# A helical minibinder against a GNAT family N-acetyltransferase

The target, a GNAT family N-acetyltransferase from Streptomycetaceae: MAEVFLRRLTRWQAEAQREAVADLYVEAYRGPSGEEFRERGAFLQRFAEHIQRPGFEMVIASDPALVGCAYGFPAERDGRLWQGFNGQIPRELEELTASGQVFVVAELMVLPTHRRGHVATRLQETLLLRSSAAMVVTLVDTANGAARSAVRAWGWQPTGRLLRSDDGEPEREAWSRGLAH

The starting design, a minibinder of 93 residues: QLFEELRRVAEQIRFARALLEELLEELRELEAYDEMNKSFRGRNGGEADEEAEEKREEREQVEANVKFVKRMIKRLERRYREAKRKIKAAISQ

The two are predicted to dock like this:
């Protein structure tokens, strides 16, 4: 059993790894064939934007090739993360967002070949280990039962749904957890 | 089957060696920064001390990562030799 090696990346290192991370994305979320090139390109564009966020953090898992990663950044203080939220955002989350105390896990993915080794758990823990935020949030596609099961197992709590703004966007659920310091 | 294992392990070694090269480059950059600071500024003041401590911790982490990957390479190289030995034995029968 080879041990999976976890490593934090600087912003520069994350940029250098962008093609490998895009390949990981396509393989980790592999669905019915035929859409991989469009999904890869959209991911690369999104990843380039995310890398530039103040406070971007990324951890990768290798064995020895890239087999997983997690990354995120602080939510913007203007509350843009919550656009489309159905109902009232919990007051604590609204206040923490305005004060820069909410960290968003933007991606967490592991190749199918490594999903039985607690790699996703280790990535999540390592990514958040140094966070100074009071709260972590992630948005889960409502159709993604595996992701929902994972965040529930990690003790995250459902916060609410974000209504889509057009027909092309999937509905998402917000899940959150307090961070101890 | 035996050839697939050999190919798979060879590919893993290539990735692990590439990873080691990245870490060694990072280590060289941290060592160069350390030598430059010794030459120009010394260790006066609280901010200089704090920066130096952060860089020392970073260097120690990179050194640990290098050691980890070197062990990984040794394990993979052992597996490669074992796979080669099995192929040689199968051909010789």
């Amino acid at each position: 059993m080879a041990e999976v090696f976890l490593r934090r990346l600087t912003r520069w290192q994350a940029e250098a790894q962008r093609e490998a991370v895009a390949d990981l994305y396509v393989e980790a979320y592999r669905g019915p064939s035929g859409e991989e090139f469009r999904e890869r390109g959209a991911f690369l564009q999104r990843f380039a934007e995310h890398i530039q966020r103040p406070g971007f953090e990324m951890v990768i898992a290798s064995d020895p090739a890239l087999v997983g990663c997690a990354y995120g950044f602080p939510a913007e203080r203007d509350g843009r993360l919550w656009q489309g939220f159905n109902g009232q955002i919990p007051r604590e989350l609204e206040e923490l967002t305005a004060s820069g105390q909410v960290f968003v896990v933007a991606e967490l993915m592991v190749l199918p070949t490594h999903r039985r080794g607690h790699v996703a758990t280790r990535l999540q823990e390592t990514l958040l280990l140094r966070s100074s935020a009071a709260m972590v949030v992630t948005l889960v596609d409502t159709a993604n039962g595996a992701a929902r099961s994972a965040v529930r197992a990690w003790g995250w709590q459902p916060t609410g749904r974000l209504l889509r703004s057009d027909d092309g966007e999937p509905e998402r659920e917000a899940w959150s957890r307090g961070l101890a310091h | 089957q035996l050839f697939e294992e050999l190919r798979r392990v060879a590919e893993q070694i290539r990735f692990a060696r590439a990873l080691l090269e990245e870490l060694l480059e990072e280590l060289r950059e941290l060592e160069a920064y350390d030598e430059m600071n010794k030459s120009f500024r010394g260790r006066n003041g609280g901010e200089a001390d704090e920066e130096a401590e952060e860089k020392r911790e970073e260097r120690e982490q990179v050194e640990a990562n290098v050691k980890f990957v070197k062990r990984m390479i040794k394990r993979l190289e052992r597996r490669y030799r074992e796979a080669k030995r099995k192929i040689k034995a199968a051909i010789s029968q």

The site centres on a strand near the target's N-terminus, made up of F5, L6, R7 and R8. Around it the target presents Q13 and Q17 in a helix, S62 in another strand, and the loop residues E3, V4, T10, D63, P64, A65 and R130.

All structures and changes in binding described here are predicted, not measured. Each variant is made from the running best and compared with it. At first that is the starting design, which cannot be placed on the target with confidence.

## Along the target's N-terminal strand

The first variant is E58R, a charge reversal in the binder's helix 2. Without a reliable starting pose, E58 has no contacts to describe. The predicted effect of E58R on target binding is an improvement, and the variant becomes the running best. R58 hydrogen-bonds to the backbone of target R8 and to target Q13. Arginine is long and ends in hydrogen-bond donors, so it probably reaches acceptors that glutamate cannot serve.

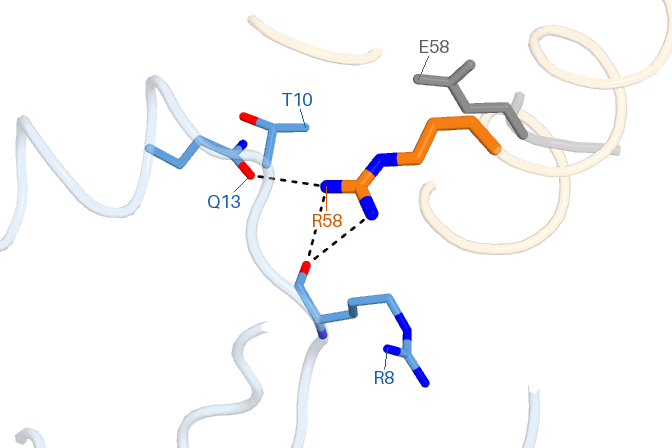
E58R beside target R8, T10 and Q13, with the old side chain in gray, the new one in orange and target residues in blue. These views use one predicted model apiece and draw its polar contacts as dashes; the text follows the consensus of the predictions, so the two can differ.

L19E puts a carboxylate in helix 1, where the leucine rests against target F5. The computed consequence of L19E is greatly weakened binding, so leucine stays. The variant has no dependable placement on the target. A likely reason is that a charged group must give up water to lie against an aromatic ring, and gets little in return.

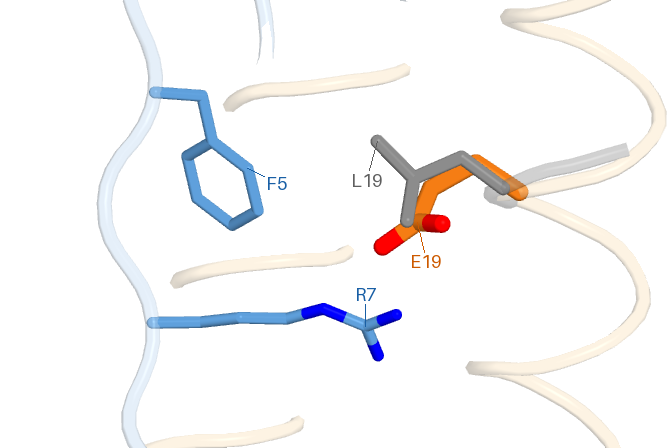
L19E, laid onto the earlier design's pose, with target F5 and R7.

Q61E turns an amide into an acid in helix 2, where the glutamine only grazes target R8. With Q61E, the binder is expected to bind far more tightly, and the substitution is carried forward. E61 forms a salt bridge with target R8, which suggests that a side chain of about the right length mainly lacked a complementary charge. Binder R58 now also lies close to the positive charge of target R8, a repulsion that the new carboxylate may soften.

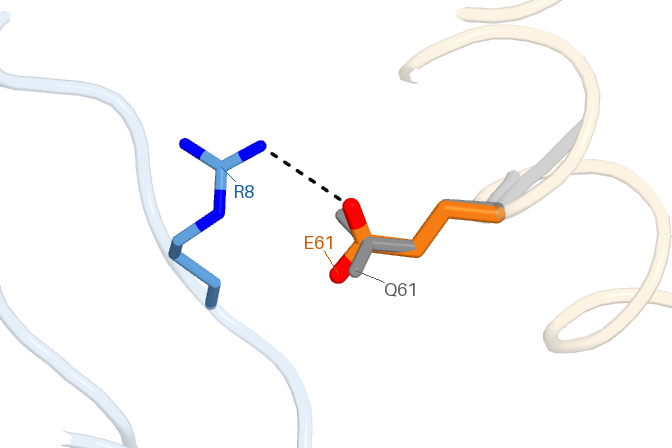
Q61E with target R8.

L19K places a positive charge where the leucine, in the running best, touches target F5 and R7. When L19K is applied, contact with the target is predicted to weaken sharply, and the substitution is dropped. No trustworthy pose emerges. Repulsion from target R7 could contribute, but glutamate fares badly here too, so the simpler inference is that position 19 needs a nonpolar side chain.

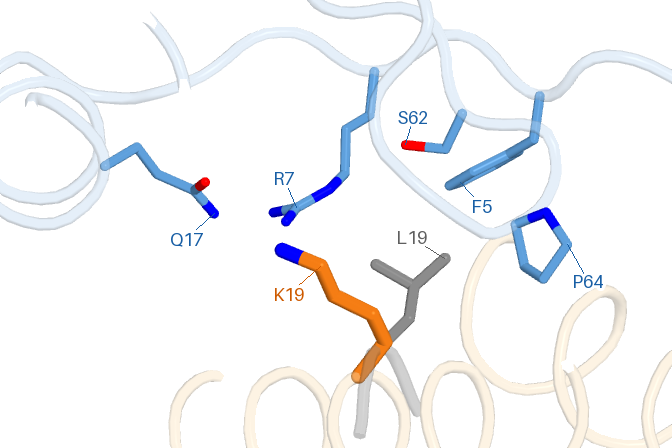
L19K, overlaid on the earlier design's pose, with target F5, R7, Q17, S62 and P64.

## Target R130 and Q13

E57D shortens an acidic side chain in helix 2 that makes only glancing contact with target R130. If E57D goes ahead, the running best is predicted to be roughly matched as a binder, so E57 remains. D57 has no persistent target contact. The salt bridge from binder E61 to target R8 disappears, as does the close approach of binder R58 to that same arginine. Losing an attraction together with a repulsion may explain why the balance hardly moves.

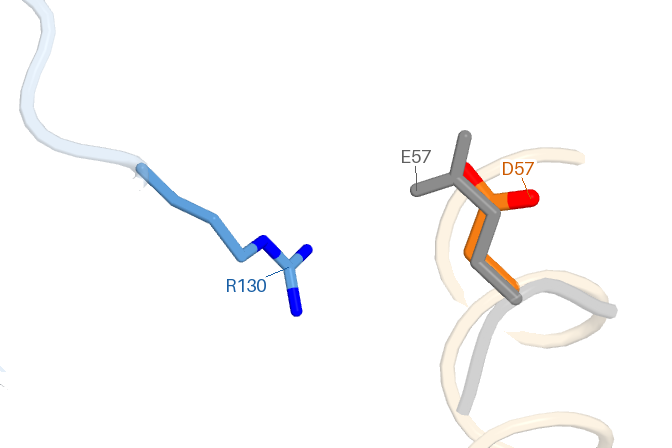
E57D with target R130.

E26Q removes the charge from a helix 1 residue that hydrogen-bonds to target Q13. E26Q on the target: a large predicted impairment, and the variant is set aside. The binder can no longer be positioned reliably. Glutamine has nearly the same shape and can still form hydrogen bonds, so the carboxylate itself seems to matter, perhaps as a stronger acceptor or as a negative charge near an arginine-rich surface.

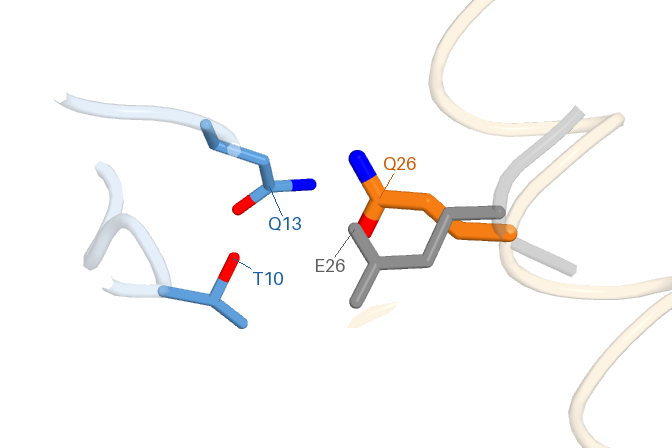
E26Q with target T10 and Q13.

## Target F5 and the P64 loop

N65Y introduces an aromatic ring in helix 2, where the asparagine lies against target F5. The modelled consequence of N65Y is strengthened binding, and it joins E58R and Q61E in the running best. Y65 lies against target F5 and R7 and hydrogen-bonds to the backbone of target R8. Nearby, binder L23 gains contact with target F5, while binder L19 loses touch with target R7. Tyrosine plausibly suits this strand because its ring covers side chains while its hydroxyl reaches the backbone.

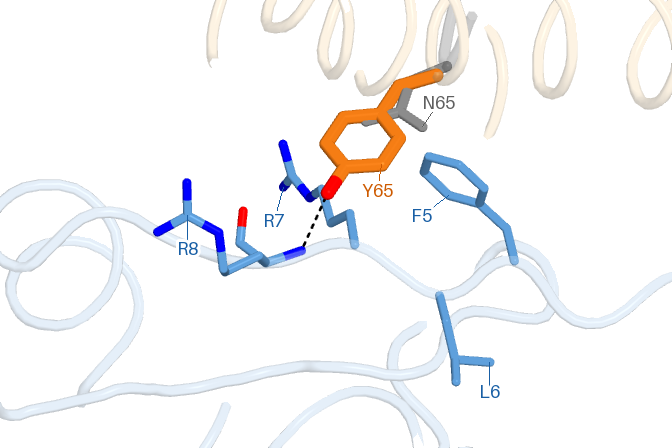
N65Y with target F5, L6, R7 and R8.

Q12F+A16V enlarges two residues a turn apart in helix 1, both of which sit against target P64. With Q12F+A16V, the binder is expected to bind much less tightly, and neither substitution is kept. The variant finds no convincing position on the target. There may be too little room beside the proline for the added bulk, and valine is also less comfortable in a helix than alanine. Since the substitutions come together, neither can be singled out.

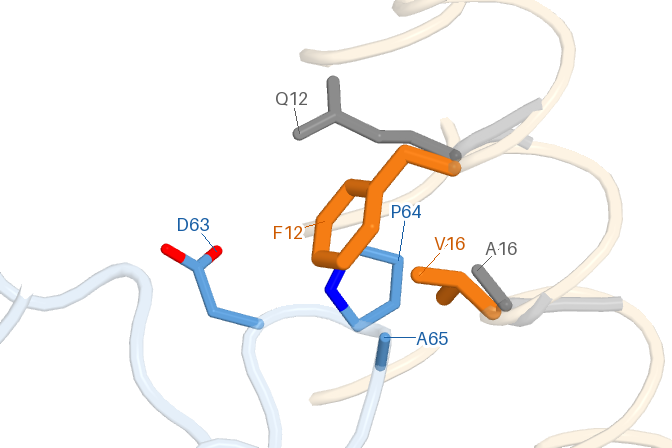
Q12F+A16V, laid onto the earlier design's pose, with target D63, P64 and A65.

## The polar patch around target R8 and Q13

E61G removes a side chain that at this stage forms salt bridges with target R8 and R130. When E61G is applied, contact with the target should, by prediction, weaken greatly, so E61 stays. The pose becomes uncertain. Loss of the charge pairing is the likely cause, and glycine's flexibility may also loosen helix 2.

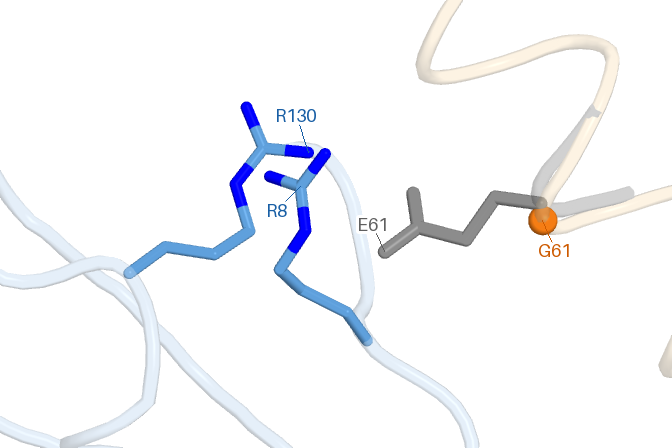
E61G, superimposed on the earlier design's pose, with target R8 and R130.

E26S puts a short hydroxyl side chain in place of the glutamate that hydrogen-bonds to target Q13. If E26S goes ahead, the running best is expected to be by far the better binder, and it is retained. No reliable complex is modelled for the variant. Serine may be too short to reach target Q13, and like glutamine it lacks the negative charge.

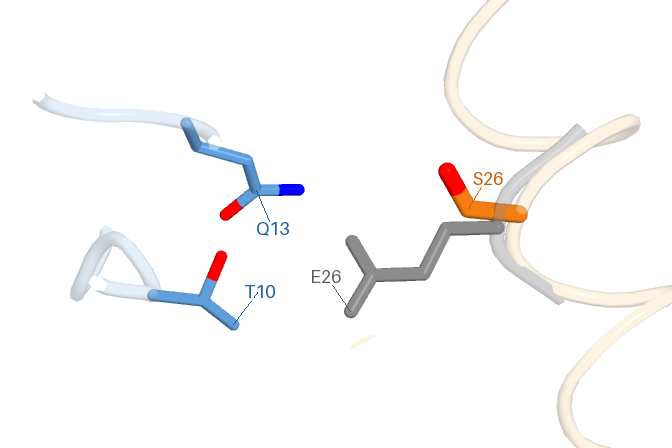
E26S, laid onto the earlier design's pose, with target T10 and Q13.

E26H offers target Q13 an imidazole ring in place of the same glutamate. E26H on the target: a severe impairment in predicted binding, so E26 is kept. Again the binder has no settled placement. Glutamine, serine and histidine can all form hydrogen bonds, yet none stands in for glutamate. The missing carboxylate is the most economical explanation for all three.

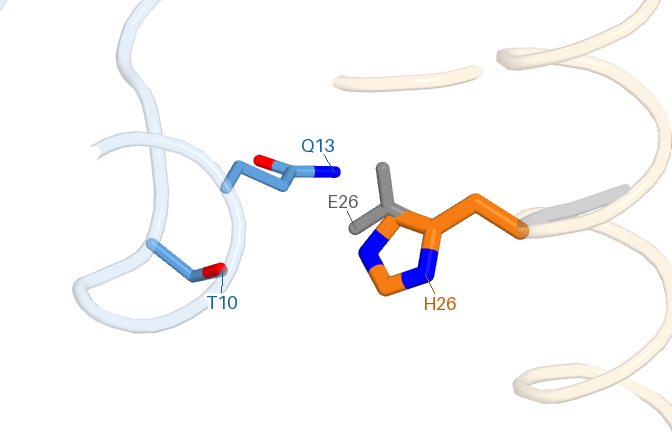
E26H, overlaid on the earlier design's pose, with target T10 and Q13.

R58S cuts back the arginine that hydrogen-bonds to target Q13 and the backbone of target R8, while sitting near the latter's positive charge. The predicted consequence of R58S is much weaker binding, and R58 stays. The variant cannot be placed with any assurance. Serine removes the repulsion but probably cannot span the gap, which suggests that arginine's hydrogen bonds are worth more than its charge costs.

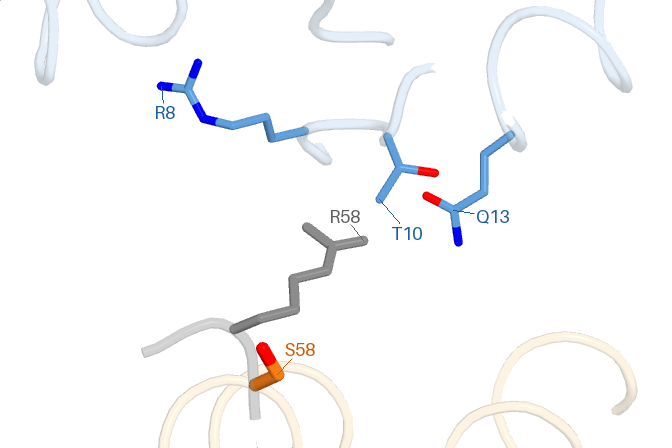
R58S with target R8, T10 and Q13.

## Across the faces of helices 1 and 2

F15Q+L23I changes two residues in helix 1: F15 touches target P64 and A65, and L23 touches target F5. With F15Q+L23I, the binder is expected to bind more tightly, and both substitutions enter the running best. Q15 keeps the contact with target P64 but gives up A65, while I23 reaches target R7 as well as F5. Isoleucine's branching may fit the strand better, and glutamine may suit a partly exposed position by the loop. The gain can be assigned only to the pair.

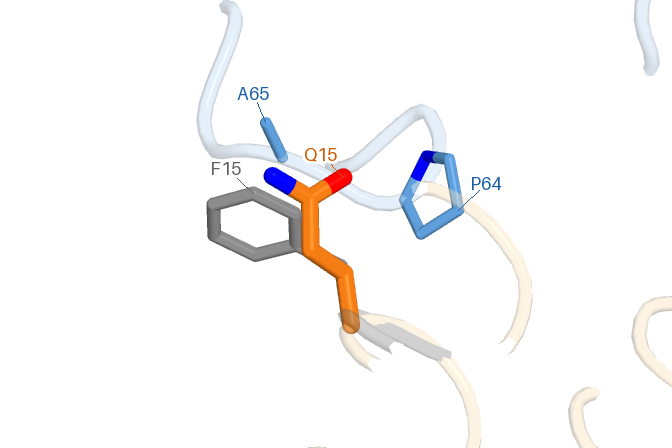
F15Q with target P64 and A65.

E61S puts a small polar residue in place of the helix 2 glutamate, now salt-bridged to target R8. When E61S is applied, modelled contact with the target weakens drastically, and the variant is discarded. It has no well-defined pose. Serine is less flexible than glycine yet also fares badly, while glutamine has the length without the charge. Together these variants point to a need for a negative charge within reach of target R8.

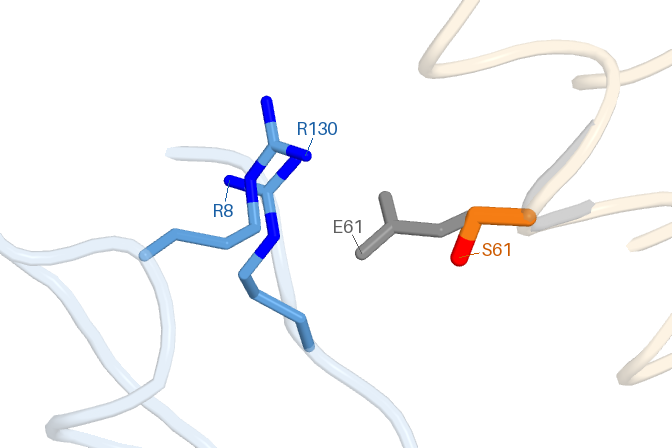
E61S, laid onto the earlier design's pose, with target R8 and R130.

E54A+K70R alters two helix 2 residues, neither of which is in lasting contact with the target. If E54A+K70R goes ahead, the running best will be about matched in predicted binding, so the pair is not carried forward. A54 and R70 do not engage the target either, which probably explains why the changes matter so little.

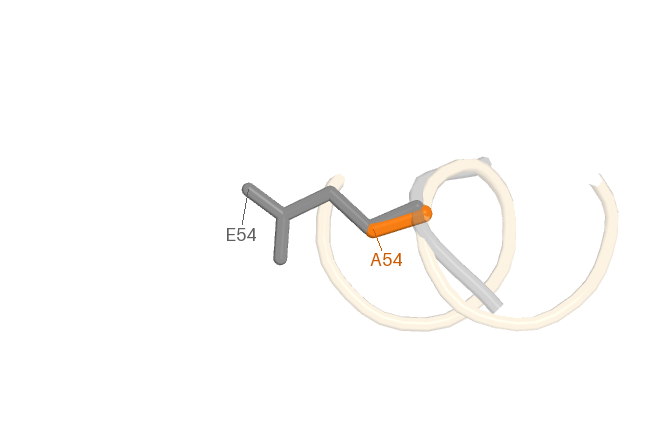
E54A, with no target residue near enough to be drawn.

M72I exchanges a flexible helix 2 side chain, which rests on target P64, for a shorter, branched one. M72I on the target: a large computed impairment, so methionine stays. The binder shifts to a different pose, in which I72 meets target E94, E95 and A98. Binder E57 loses the salt bridge it has by now formed with target R130, and binder F68 loses contact with target V4. Methionine's reach and flexibility may allow a fit against the proline that isoleucine cannot reproduce, although both are hydrophobic.

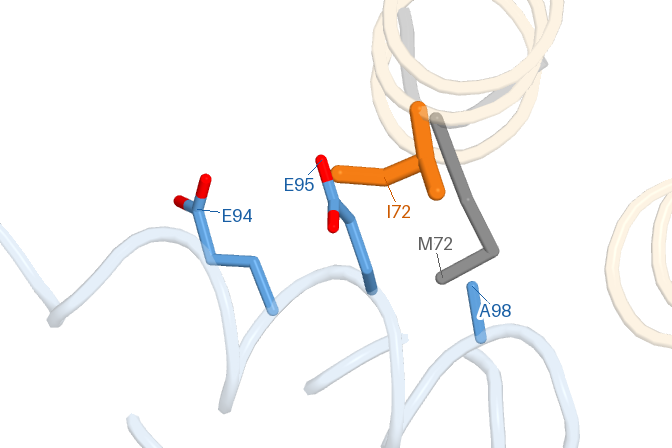
M72I, with the old binder laid onto the new pose, beside target E94, E95 and A98.

## The interface as a whole

The overall best design carries F15Q+L23I+E58R+Q61E+N65Y. It is predicted to bind far better than the starting design, and its interface is modelled with confidence.

Its sequence: QLFEELRRVAEQIRQARALLEEILEELRELEAYDEMNKSFRGRNGGEADEEAEEKRERREEVEAYVKFVKRMIKRLERRYREAKRKIKAAISQ

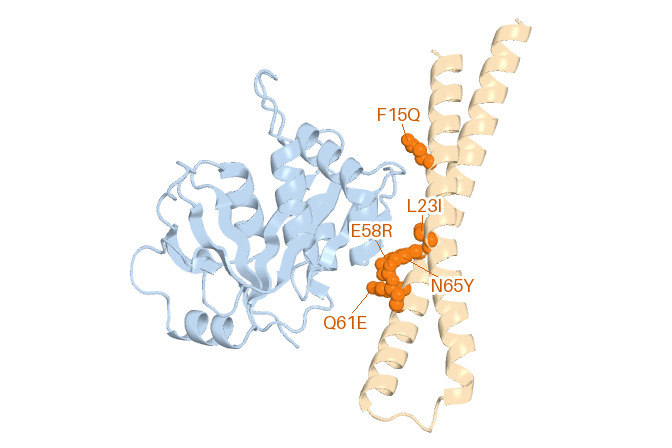
The whole final complex, with the target in pale blue, the binder in pale orange and the side chains that differ from the start as orange spheres.

The predictions favor a binder that covers target F5 with largely nonpolar side chains from two helices, here L19, I23, Y65, F68 and V69. At position 65 they favor tyrosine, which also hydrogen-bonds to the strand's backbone. Next to this patch, binder Q12, Q15, A16 and M72 surround target P64, where shape appears to count for more than added hydrophobicity.

Among the polar positions, the predictions favor long, charged side chains: glutamate at 26 for target Q13, arginine at 58 for target Q13 and the R8 backbone, and glutamate at 61 for the charge of target R8. Binder E22 and E57 add salt bridges to target R7 and R130, respectively, although E22 is untested and position 57 tolerates aspartate in an earlier design.

The changes to avoid, by these predictions, are a charge of either sign at 19, loss of the carboxylate at 26 or 61, a short or acidic residue at 58, added bulk at 12 and 16 together, and isoleucine in place of the flexible methionine at 72.